Scientist: The target is a putative NAD(P)H nitroreductase from Primorskyibacter flagellatus: MPMPDKNQPVLDFLATRRSHSPKVLVPPVPSRAEVEALLGYAARSPDHGALVPWRFVVIEGGAMARLADLAEARGQALGKDAETVAKGRGQFDRGHLAVVVVERPVPSEKVPPREQTLSAGAVCLSLVNAALAAGWGAGWVTGWISFDRGFVEQGFGLAPEEEVAGIVHIGSFVSPPAERPRPDVPALITWLPA

The starting antibody Fv, with its heavy chain (HC) and light chain (LC) each numbered sequentially, is: VH: EVQLVESGGGLVQPGGSLRLSCAASGFTLSRYAMSWVRQAPGKGLEWVSVILVSGTTLYADSVKGRFTISRHNSKNTLYLQMNSLRAEDTAVYYCARGVARFGVWGQGTTVTVSS VL: DIVMTQSPSFLSASVGDRVTITCRASQGVWSDFVAWYQQKPGKAPKLLIYAATNLQSGVPSRFSGSGSGTEFTLTISSLQPEDFATYYCQQFDFDFGATFGQGTKLEIK

The predicted pose of the binder on its target:
Amino acid sequence: MPMPDKNQPVLDFLATRRSHSPKVLVPPVPSRAEVEALLGYAARSPDHGALVPWRFVVIEGGAMARLADLAEARGQALGKDAETVAKGRGQFDRGHLAVVVVERPVPSEKVPPREQTLSAGAVCLSLVNAALAAGWGAGWVTGWISFDRGFVEQGFGLAPEEEVAGIVHIGSFVSPPAERPRPDVPALITWLPA
Amino acid sequence: EVQLVESGGGLVQPGGSLRLSCAASGFTLSRYAMSWVRQAPGKGLEWVSVILVSGTTLYADSVKGRFTISRHNSKNTLYLQMNSLRAEDTAVYYCARGVARFGVWGQGTTVTVSS
Amino acid sequence: DIVMTQSPSFLSASVGDRVTITCRASQGVWSDFVAWYQQKPGKAPKLLIYAATNLQSGVPSRFSGSGSGTEFTLTISSLQPEDFATYYCQQFDFDFGATFGQGTKLEIK
């Protein structure tokens, strides 16, 4: 079988890519057609058994205010302090377009739940990278609202067995994100030479 | 010390108007959802309205279109504007902090709607 | 609207008794949005329990809450003289707002 050619532009992209805080993302945002294309790229993520153990909820600007208010009511009900409530609503107060990557478990004797969850995580990262490669800013967030059953069911329409893998905000940006310190990769390696 | 103090209650004729005030101290009112809850003489509690941190308002059906909740952030004060008052609106009106649960209450102000 | 129906409406009990008050919702509600209040004559209500089971700070441990779906319960494990009051359950729904039960008056025998 032929070996694929080296793709230096992709290597350069992977070496320099940076996620964006949702706080810096502004309109314009991708159209529905552009979102569908980005999701098409993300759906090529590893998926043992081709189970497709994920799906998408696309949040458009018209839904953000209601989600923010729901997050406020949820946090207050649960006894969270005012700062925590503000953090929970904040991504929606500032949000313009976001994709919820939903873990949708598929019963399987061969493919354990952990592999399905990891597949959903791969979808989140691939979506961020697809958006960045297409010229958008993007950031993957969670927060306490992502783990509140009442919020994810009332706000995102998740079934009881479904979980949020991540929320990916996508939009334009005014300034590029700052570079961050990177891990010492050699220190993370254990070689098994025999 | 966290406190809520209501004022502006009184006697008013049916069809009249009245504005209730709730002065907050010991916390910044605009950082919390704030509600009005009322209690008719000898009756139970009835939620009236809430204003969320965002400014979104919700109303009980019995008052919708007649009552308006608002706040003045620099005065740290919550308001309830009551128009087209009816005898059924006769109650003690409590200011309460919260939306889904009410952890801080004022002592109430009495509104009597009678000819 | 979501109707909260309390039972009993009236209860007579002695100091030391275990008291149970039940609240039934007309449709399923999130237990996270269920609270219980105590009110003494001439006073504002006092929050006892929030999110169906969580004891509010400063409330004695003899008070407890339980339930989910359509049925919720407030329990006083050993009634004290200061517990004679009216008790209200309350739910919140983002679409319908808050509603209270009609109240349960607890009197000393």
């Amino acid at each position: 079988m032929p070996m694929p050619d080296k793709n230096q532009p992709v290597l350069d992209f992977l070496a320099t890519r940076r996620s964006h805080s949702p706080k810096v993302l502004v309109p314009p945002v991708p159209s529905r057609a552009e979102v569908e294309a980005l999701l098409g790229y993300a759906a090529r993520s590893p998926d043992h058994g081709a189970l497709v153990p994920w799906r998408f909820v696309v949040i458009e600007g018209g839904a953000m205010a209601r989600l923010a208010d729901l997050a406020e009511a949820r946090g207050q009900a649960l006894g969270k302090d005012a700062e925590t409530v503000a953090k929970g609503r904040g991504q929606f107060d500032r949000g313009h377009l976001a994709v919820v990557v939903v873990e949708r478990p598929v019963p399987s004797e061969k493919v354990p739940p952990r592999e399905q969850t990891l597949s959903a995580g791969a979808v989140c990262l691939s979506l961020v990278n697809a958006a960045l490669a297409a010229g958008w800013g993007a950031g993957w967030v969670t927060g306490w609202i992502s783990f509140d059953r009442g919020f994810v069911e009332q706000g995102f329409g998740l079934a009881p067995e479904e979980e949020v893998a991540g929320i990916v905000h996508i939009g334009s940006f005014v300034s590029p994100p700052a570079e961050r310190p990177r891990p010492d990769v050699p220190a993370l390696i254990t070689w098994l030479p025999a | 010390e966290v406190q809520l103090v209501e004022s502006g209650g009184g006697l008013v004729q049916p069809g009249g108007s009245l504005r209730l005030s709730c002065a907050a101290s010991g916390f910044t009112l605009s950082r919390y959802a704030m509600s009005w809850v009322r209690q008719a003489p000898g009756k139970g509690l009835e939620w009236v309205s809430v204003i969320l941190v965002s400014g979104t308002t919700l109303y009980a059906d019995s008052v919708k279109g007649r009552f308006t909740i608002s706040r003045h952030n620099s005065k740290n004060t919550l308001y309830l504007q009551m128009n087209s008052l009816r005898a059924e609106d006769t109650a003690v009106y409590y200011c309460a902090r919260g939306v889904a649960r009410f952890g801080v209450w004022g002592q109430g102000t009495t509104v009597t709607v009678s000819s | 609207d979501i109707v909260m129906t309390q039972s009993p409406s009236f209860l007579s009990a002695s100091v030391g008794d275990r008291v149970t008050i039940t609240c039934r919702a007309s449709q399923g509600v999130w237990s996270d949005f269920v609270a219980w209040y105590q009110q003494k004559p001439g006073k504002a209500p006092k929050l006892l329990i929030y999110a169906a089971t969580n004891l509010q700070s400063g409330v004695p441990s003899r008070f407890s809450g339980s339930g989910s779906g359509t049925e919720f319960t407030l329990t006083i494990s050993s009634l004290q003289p200061e517990d004679f009051a009216t008790y209200y359950c309350q739910q919140f729904d983002f679409d319908f707002g808050a509603t209270f039960g009609q109240g349960t008056k607890l009197e000393i025998k």

Colleague: All structures and changes in binding here are computed, and none is confirmed by measurement.

Scientist: What does LC F94Y do in CDR-L3?

Colleague: Computed binding goes down sharply. The phenylalanine rests against target R66, D69 and L70. Tyrosine hydrogen-bonds to D69 but keeps only that neighbor, so the new bond apparently cannot repay the lost packing.

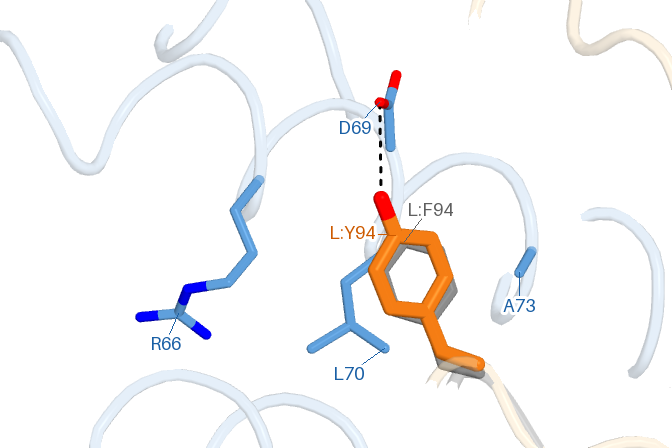
LC F94Y near target R66, D69, L70 and A73, with the old side chain gray, the new one orange and target residues blue. Dashes in these pictures mark polar contacts in a single prediction; the text counts only contacts that most of the models share.

Scientist: How about HC Y32W in CDR-H1 with HC T56M in CDR-H2?

Colleague: That variant ranks far worse and has no reliably modelled placement. HC Y32 normally contacts target A82, while HC T56 touches and hydrogen-bonds to target D69. Tryptophan adds bulk and methionine removes a hydroxyl, so either could be responsible.

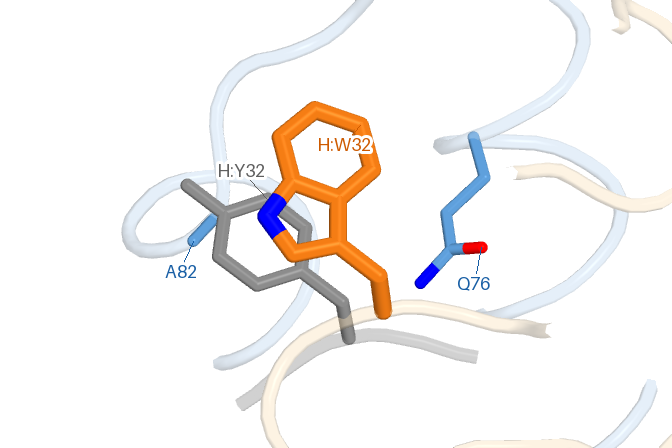
HC Y32W with target Q76 and A82.

Scientist: And HC S54E in CDR-H2, with HC V99K in CDR-H3?

Colleague: It is a much poorer predicted binder, and its position on the target is uncertain. HC S54 hydrogen-bonds to target D69, which might repel glutamate. HC V99 nestles against target A73 and Q76, where a long, charged lysine may fit badly.

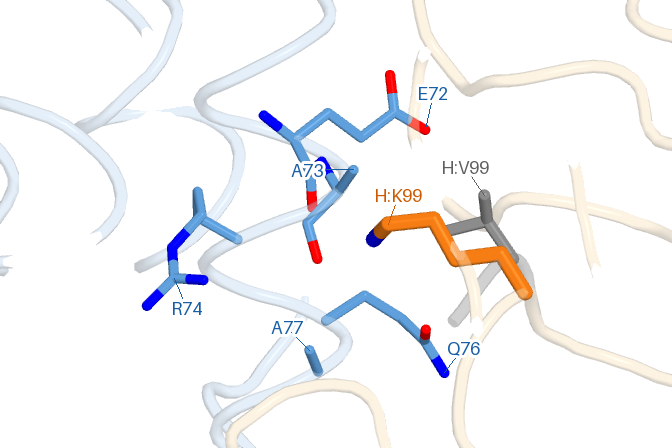
HC V99K, overlaid on the earlier design's pose, with target E72, A73, R74, Q76 and A77.

Scientist: What happens with HC A33I in CDR-H1 and HC G98T in CDR-H3?

Colleague: Computed binding falls steeply, leaving no trustworthy structure. The original alanine and glycine only graze target E72 and Q76, respectively. Branched side chains may lack room here, or losing glycine may distort the loop.

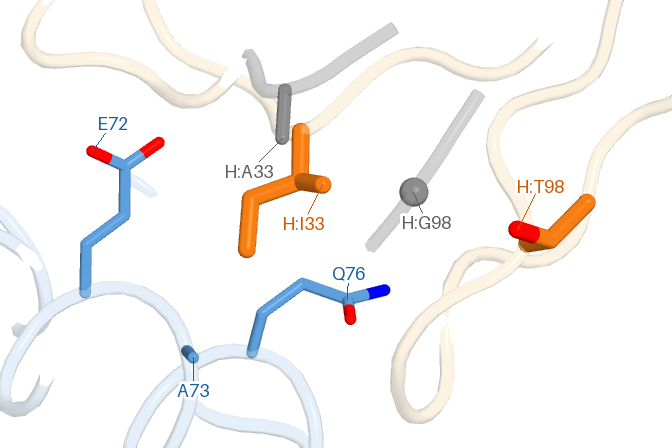
HC A33I and G98T, overlaid on the earlier design's pose, with target E72, A73 and Q76.

Scientist: What about HC L52F in CDR-H2?

Colleague: It ranks better and becomes the working design. Leucine touches target D69 and E72, whereas phenylalanine touches only D69. The HC A33 backbone gains a hydrogen bond to E72, though HC T56 loses its packing with D69, and LC F92 with target A73. The ring may settle the loops differently against this helix, but the contacts give no clear explanation.

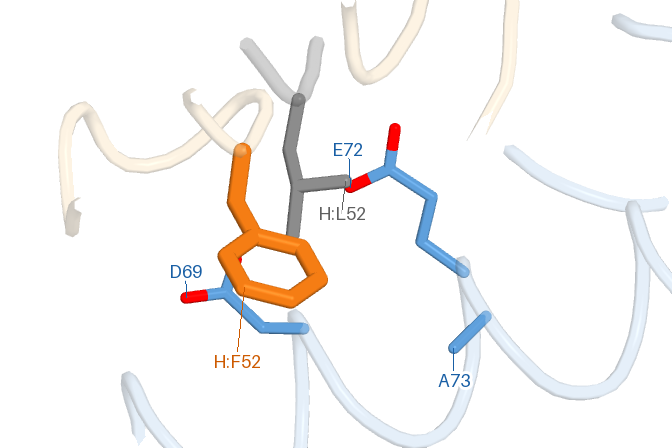
HC L52F with target D69, E72 and A73.

Scientist: Suppose we add HC V53I in CDR-H2 and LC T53S in CDR-L2?

Colleague: Computed binding goes up, and both enter the working design. Isoleucine retains valine's packing and backbone hydrogen bond with target E72, though here it misses target R89. HC F52 now reaches E72, and LC F92 regains target A73. LC 53 has no lasting target contact in either form, making isoleucine the likelier contributor, but neither mutation is tried alone.

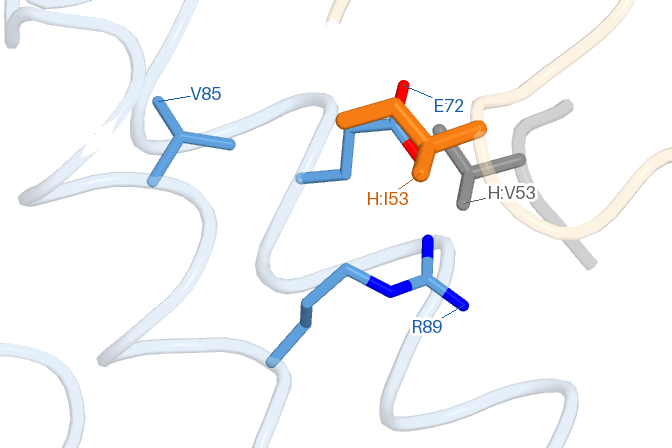
HC V53I with target E72, V85 and R89.

Scientist: Does LC D32E in CDR-L1 change anything?

Colleague: The ranking holds about level, so the working design keeps aspartate. Both acids form a salt bridge with target R74, lean against target L78 and sit near the like charge of target D148. The extra length seems to offer nothing.

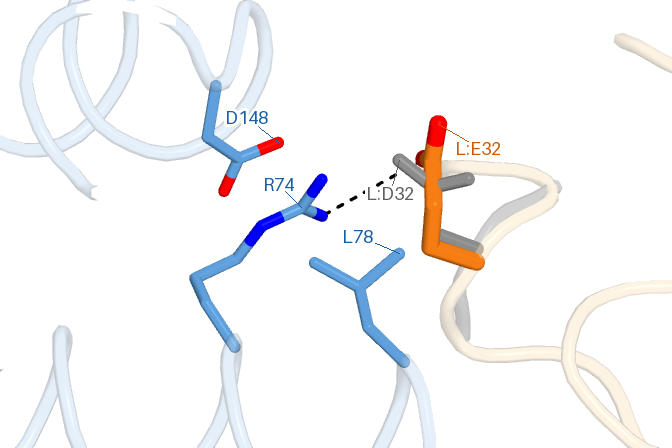
LC D32E with target R74, L78 and D148.

Scientist: How do HC R101N in CDR-H3 and LC F33Y in CDR-L1 fare?

Colleague: They give a better predicted binder and join the working design. Asparagine preserves the HC backbone's bond to target Q76. Where arginine bonds to the Q76 backbone, its shorter amide bonds to Q76 and the backbone of target A77. At LC 33, tyrosine gives up target A73 but stays against target R74 and A77, reaches target Q154, and hydrogen-bonds to R74 and Q154. Both mutations plausibly find better polar partners, and their shares cannot be separated.

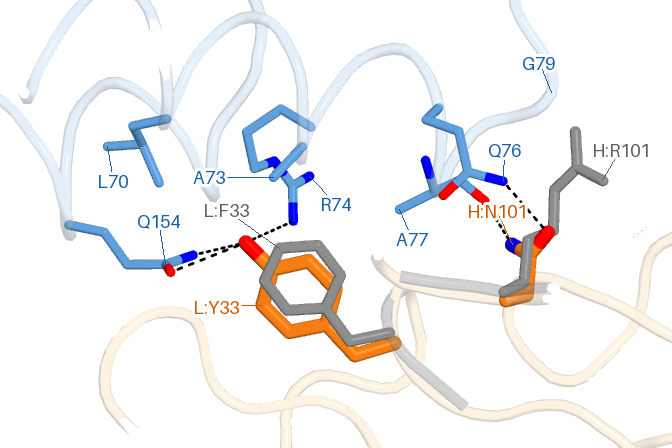
LC F33Y and HC R101N with target L70, A73, R74, Q76, A77, G79 and Q154.

Scientist: What comes of HC F52I with HC G98T?

Colleague: This pair ranks far worse, with no dependable arrangement on the target. It removes the ring lying against target D69 and E72 and enlarges the glycine beside target Q76. Both variants containing G98T lose a credible placement, which casts suspicion on threonine without isolating it.

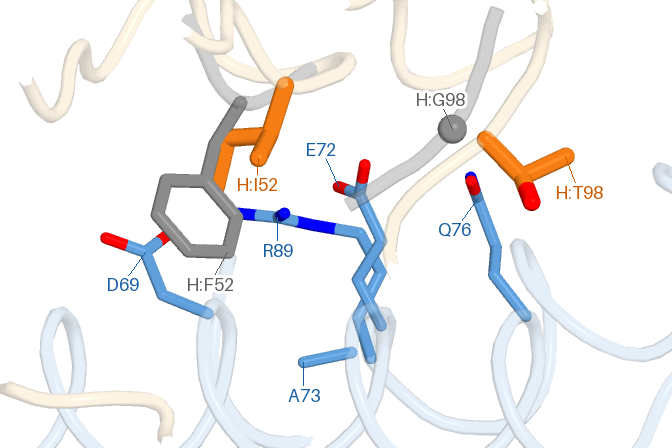
HC F52I and G98T with target D69, E72, A73, Q76 and R89.

Scientist: And HC S54K alone?

Colleague: Computed binding is about unchanged, and serine stays. Lysine abandons the hydrogen bond to target D69 and lies against target R89 and D93 instead. Either that is an even trade or the serine bond is dispensable.

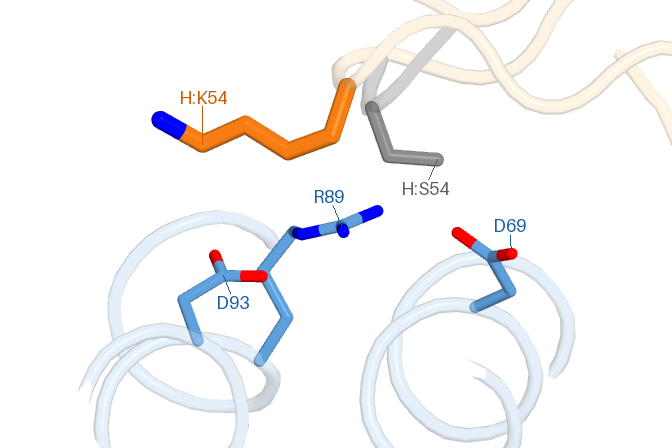
HC S54K with target D69, R89 and D93.

Scientist: What about HC F52Y together with LC W30D in CDR-L1?

Colleague: The variant ranks about the same and is not adopted. Tyrosine covers target D69 and E72 as phenylalanine does. At LC 30, tryptophan's broad contact with target R149, G150, E153 and Q154 gives way to a salt bridge with target R74, and LC Y33 loses hold of Q154. Charge pairing may offset the lost surface, though the HC mutation could also contribute.

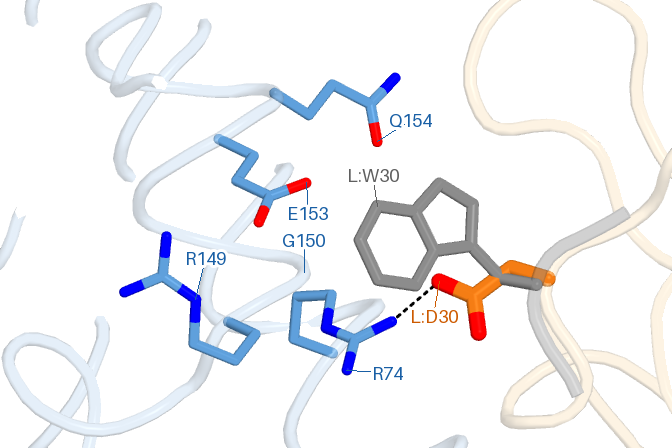
LC W30D with target R74, R149, G150, E153 and Q154.

Scientist: How does HC A33R with HC F52R do?

Colleague: It is a far poorer predicted binder. HC R33 lies against target E72 and A73 and forms a salt bridge with E72, replacing alanine's backbone bond. HC R52 touches target D69 but loses E72. Although these target residues are acidic, two long, neighboring arginines may crowd and repel each other.

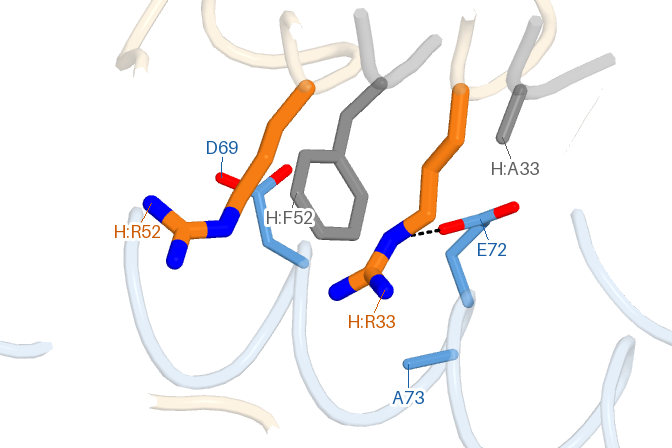
HC A33R and F52R with target D69, E72 and A73.

Scientist: And HC F52V with LC D95P in CDR-L3?

Colleague: Computed binding goes down. The smaller valine keeps target E72 but no longer reaches target D69. Proline removes the salt bridge to target R66 and makes no lasting contact, while neighboring LC F94 loses target A73. Either mutation could account for the decline.

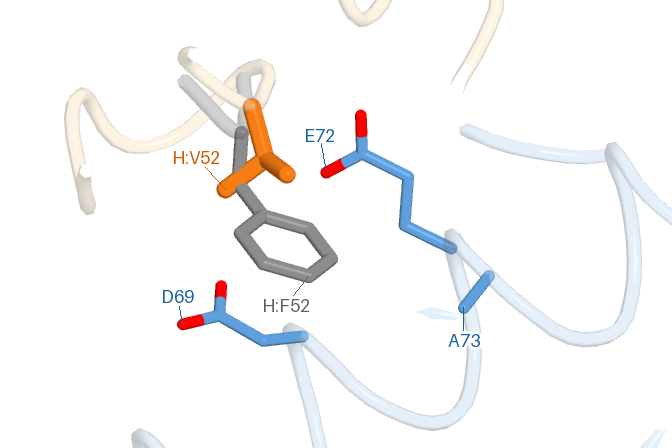
HC F52V with target D69, E72 and A73.

Scientist: What if HC F52R is paired with LC Y33S?

Colleague: That ranks much worse. Arginine forms a salt bridge with target D69 but loses the ring's contact with target E72. Serine keeps none of tyrosine's interactions with target R74, A77 and Q154, and LC D32 loses its packing against R74. A new charge pair seems poor compensation for two aromatic rings.

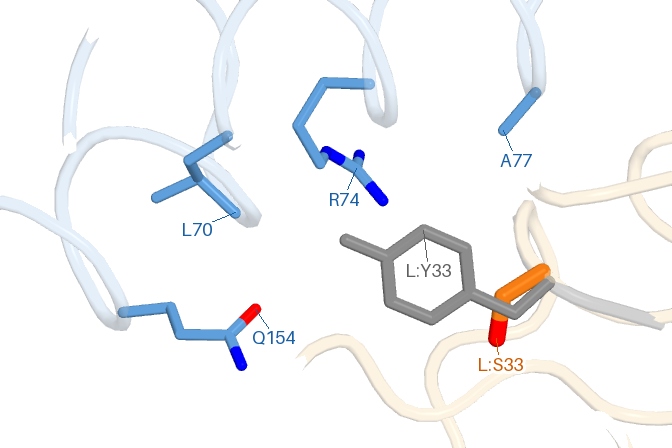
LC Y33S with target L70, R74, A77 and Q154.

Scientist: What do HC R31K in CDR-H1 and HC I53L do?

Colleague: Predicted binding stays roughly where it is, and neither is kept. Arginine brushes target A82 and E83, and lysine just A82. In this comparison, isoleucine and leucine both contact target E72 and R89 and make the backbone bond to E72, so they appear to do the same job.

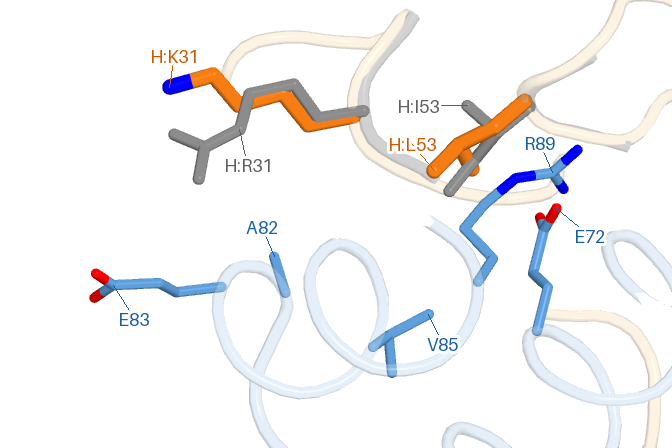
HC I53L and R31K with target E72, A82, E83, V85 and R89.

Scientist: How about HC Y32N with LC Y33L?

Colleague: The result is a poorer predicted binder. Asparagine only skims target E72 and A82, where tyrosine rests on A82. Leucine retains target A77 but loses target R74 and Q154, including the hydrogen bonds. LC W30 trades target R149, G150 and E153 for L70 and R74, and LC S31 bonds to R74. That rearrangement apparently cannot make up for the missing tyrosines.

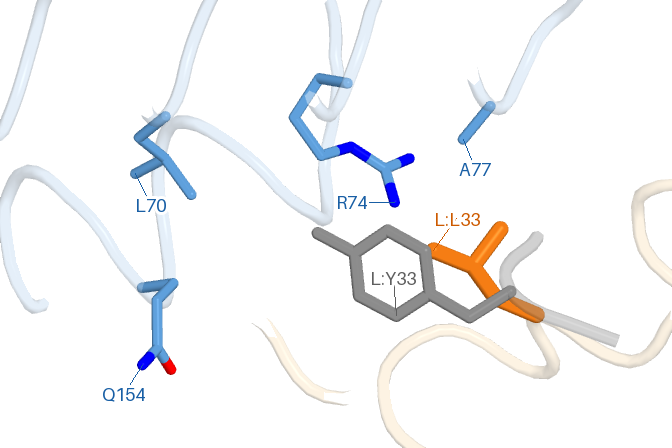
LC Y33L with target L70, R74, A77 and Q154.

Scientist: Which design is best overall?

Colleague: The working design, carrying HC L52F, V53I and R101N with LC F33Y and T53S. It ranks far better than the start and has a confidently predicted interface: VH: EVQLVESGGGLVQPGGSLRLSCAASGFTLSRYAMSWVRQAPGKGLEWVSVIFISGTTLYADSVKGRFTISRHNSKNTLYLQMNSLRAEDTAVYYCARGVANFGVWGQGTTVTVSS VL: DIVMTQSPSFLSASVGDRVTITCRASQGVWSDYVAWYQQKPGKAPKLLIYAASNLQSGVPSRFSGSGSGTEFTLTISSLQPEDFATYYCQQFDFDFGATFGQGTKLEIK

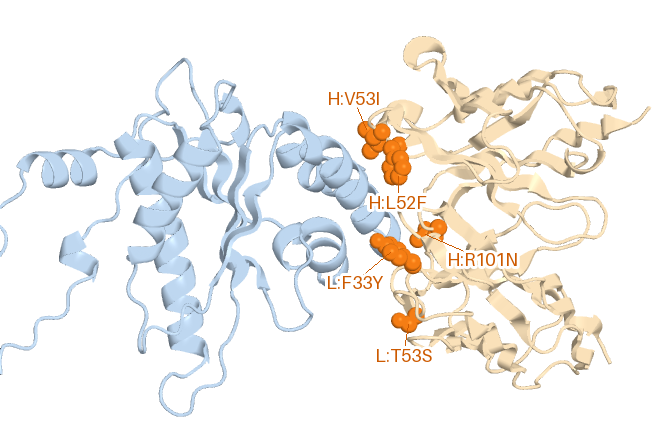
The whole final complex, with the target pale blue, the binder pale orange and side chains that differ from the start as orange spheres.

Scientist: So what does this target want from a binder?

Colleague: The predictions favor a close fit along the target helix from R66 to L78, with aromatic rings for packing and short polar groups for hydrogen bonds. That means phenylalanine at LC 94 against target R66, D69, L70 and A73, a ring at HC 52 over D69 and E72, and isoleucine or leucine at HC 53 beside E72. HC V99, A100 and N101 hold target Q76 and A77, largely through backbone bonds. Around target R74, they favor tyrosine at LC 33, which also reaches Q154, and either acid at LC 32.

On evidence from paired mutations, they also favor keeping HC Y32, HC T56 and LC D95, and leaving HC 33 and 98 small. HC 31, HC 54 and LC 30 look more tolerant. The clearest thing to avoid is tyrosine at LC 94. The predictions also discourage arginine at HC 52 and smaller, nonaromatic residues at LC 33. Here, a new hydrogen bond or salt bridge seldom appears to justify giving up good packing.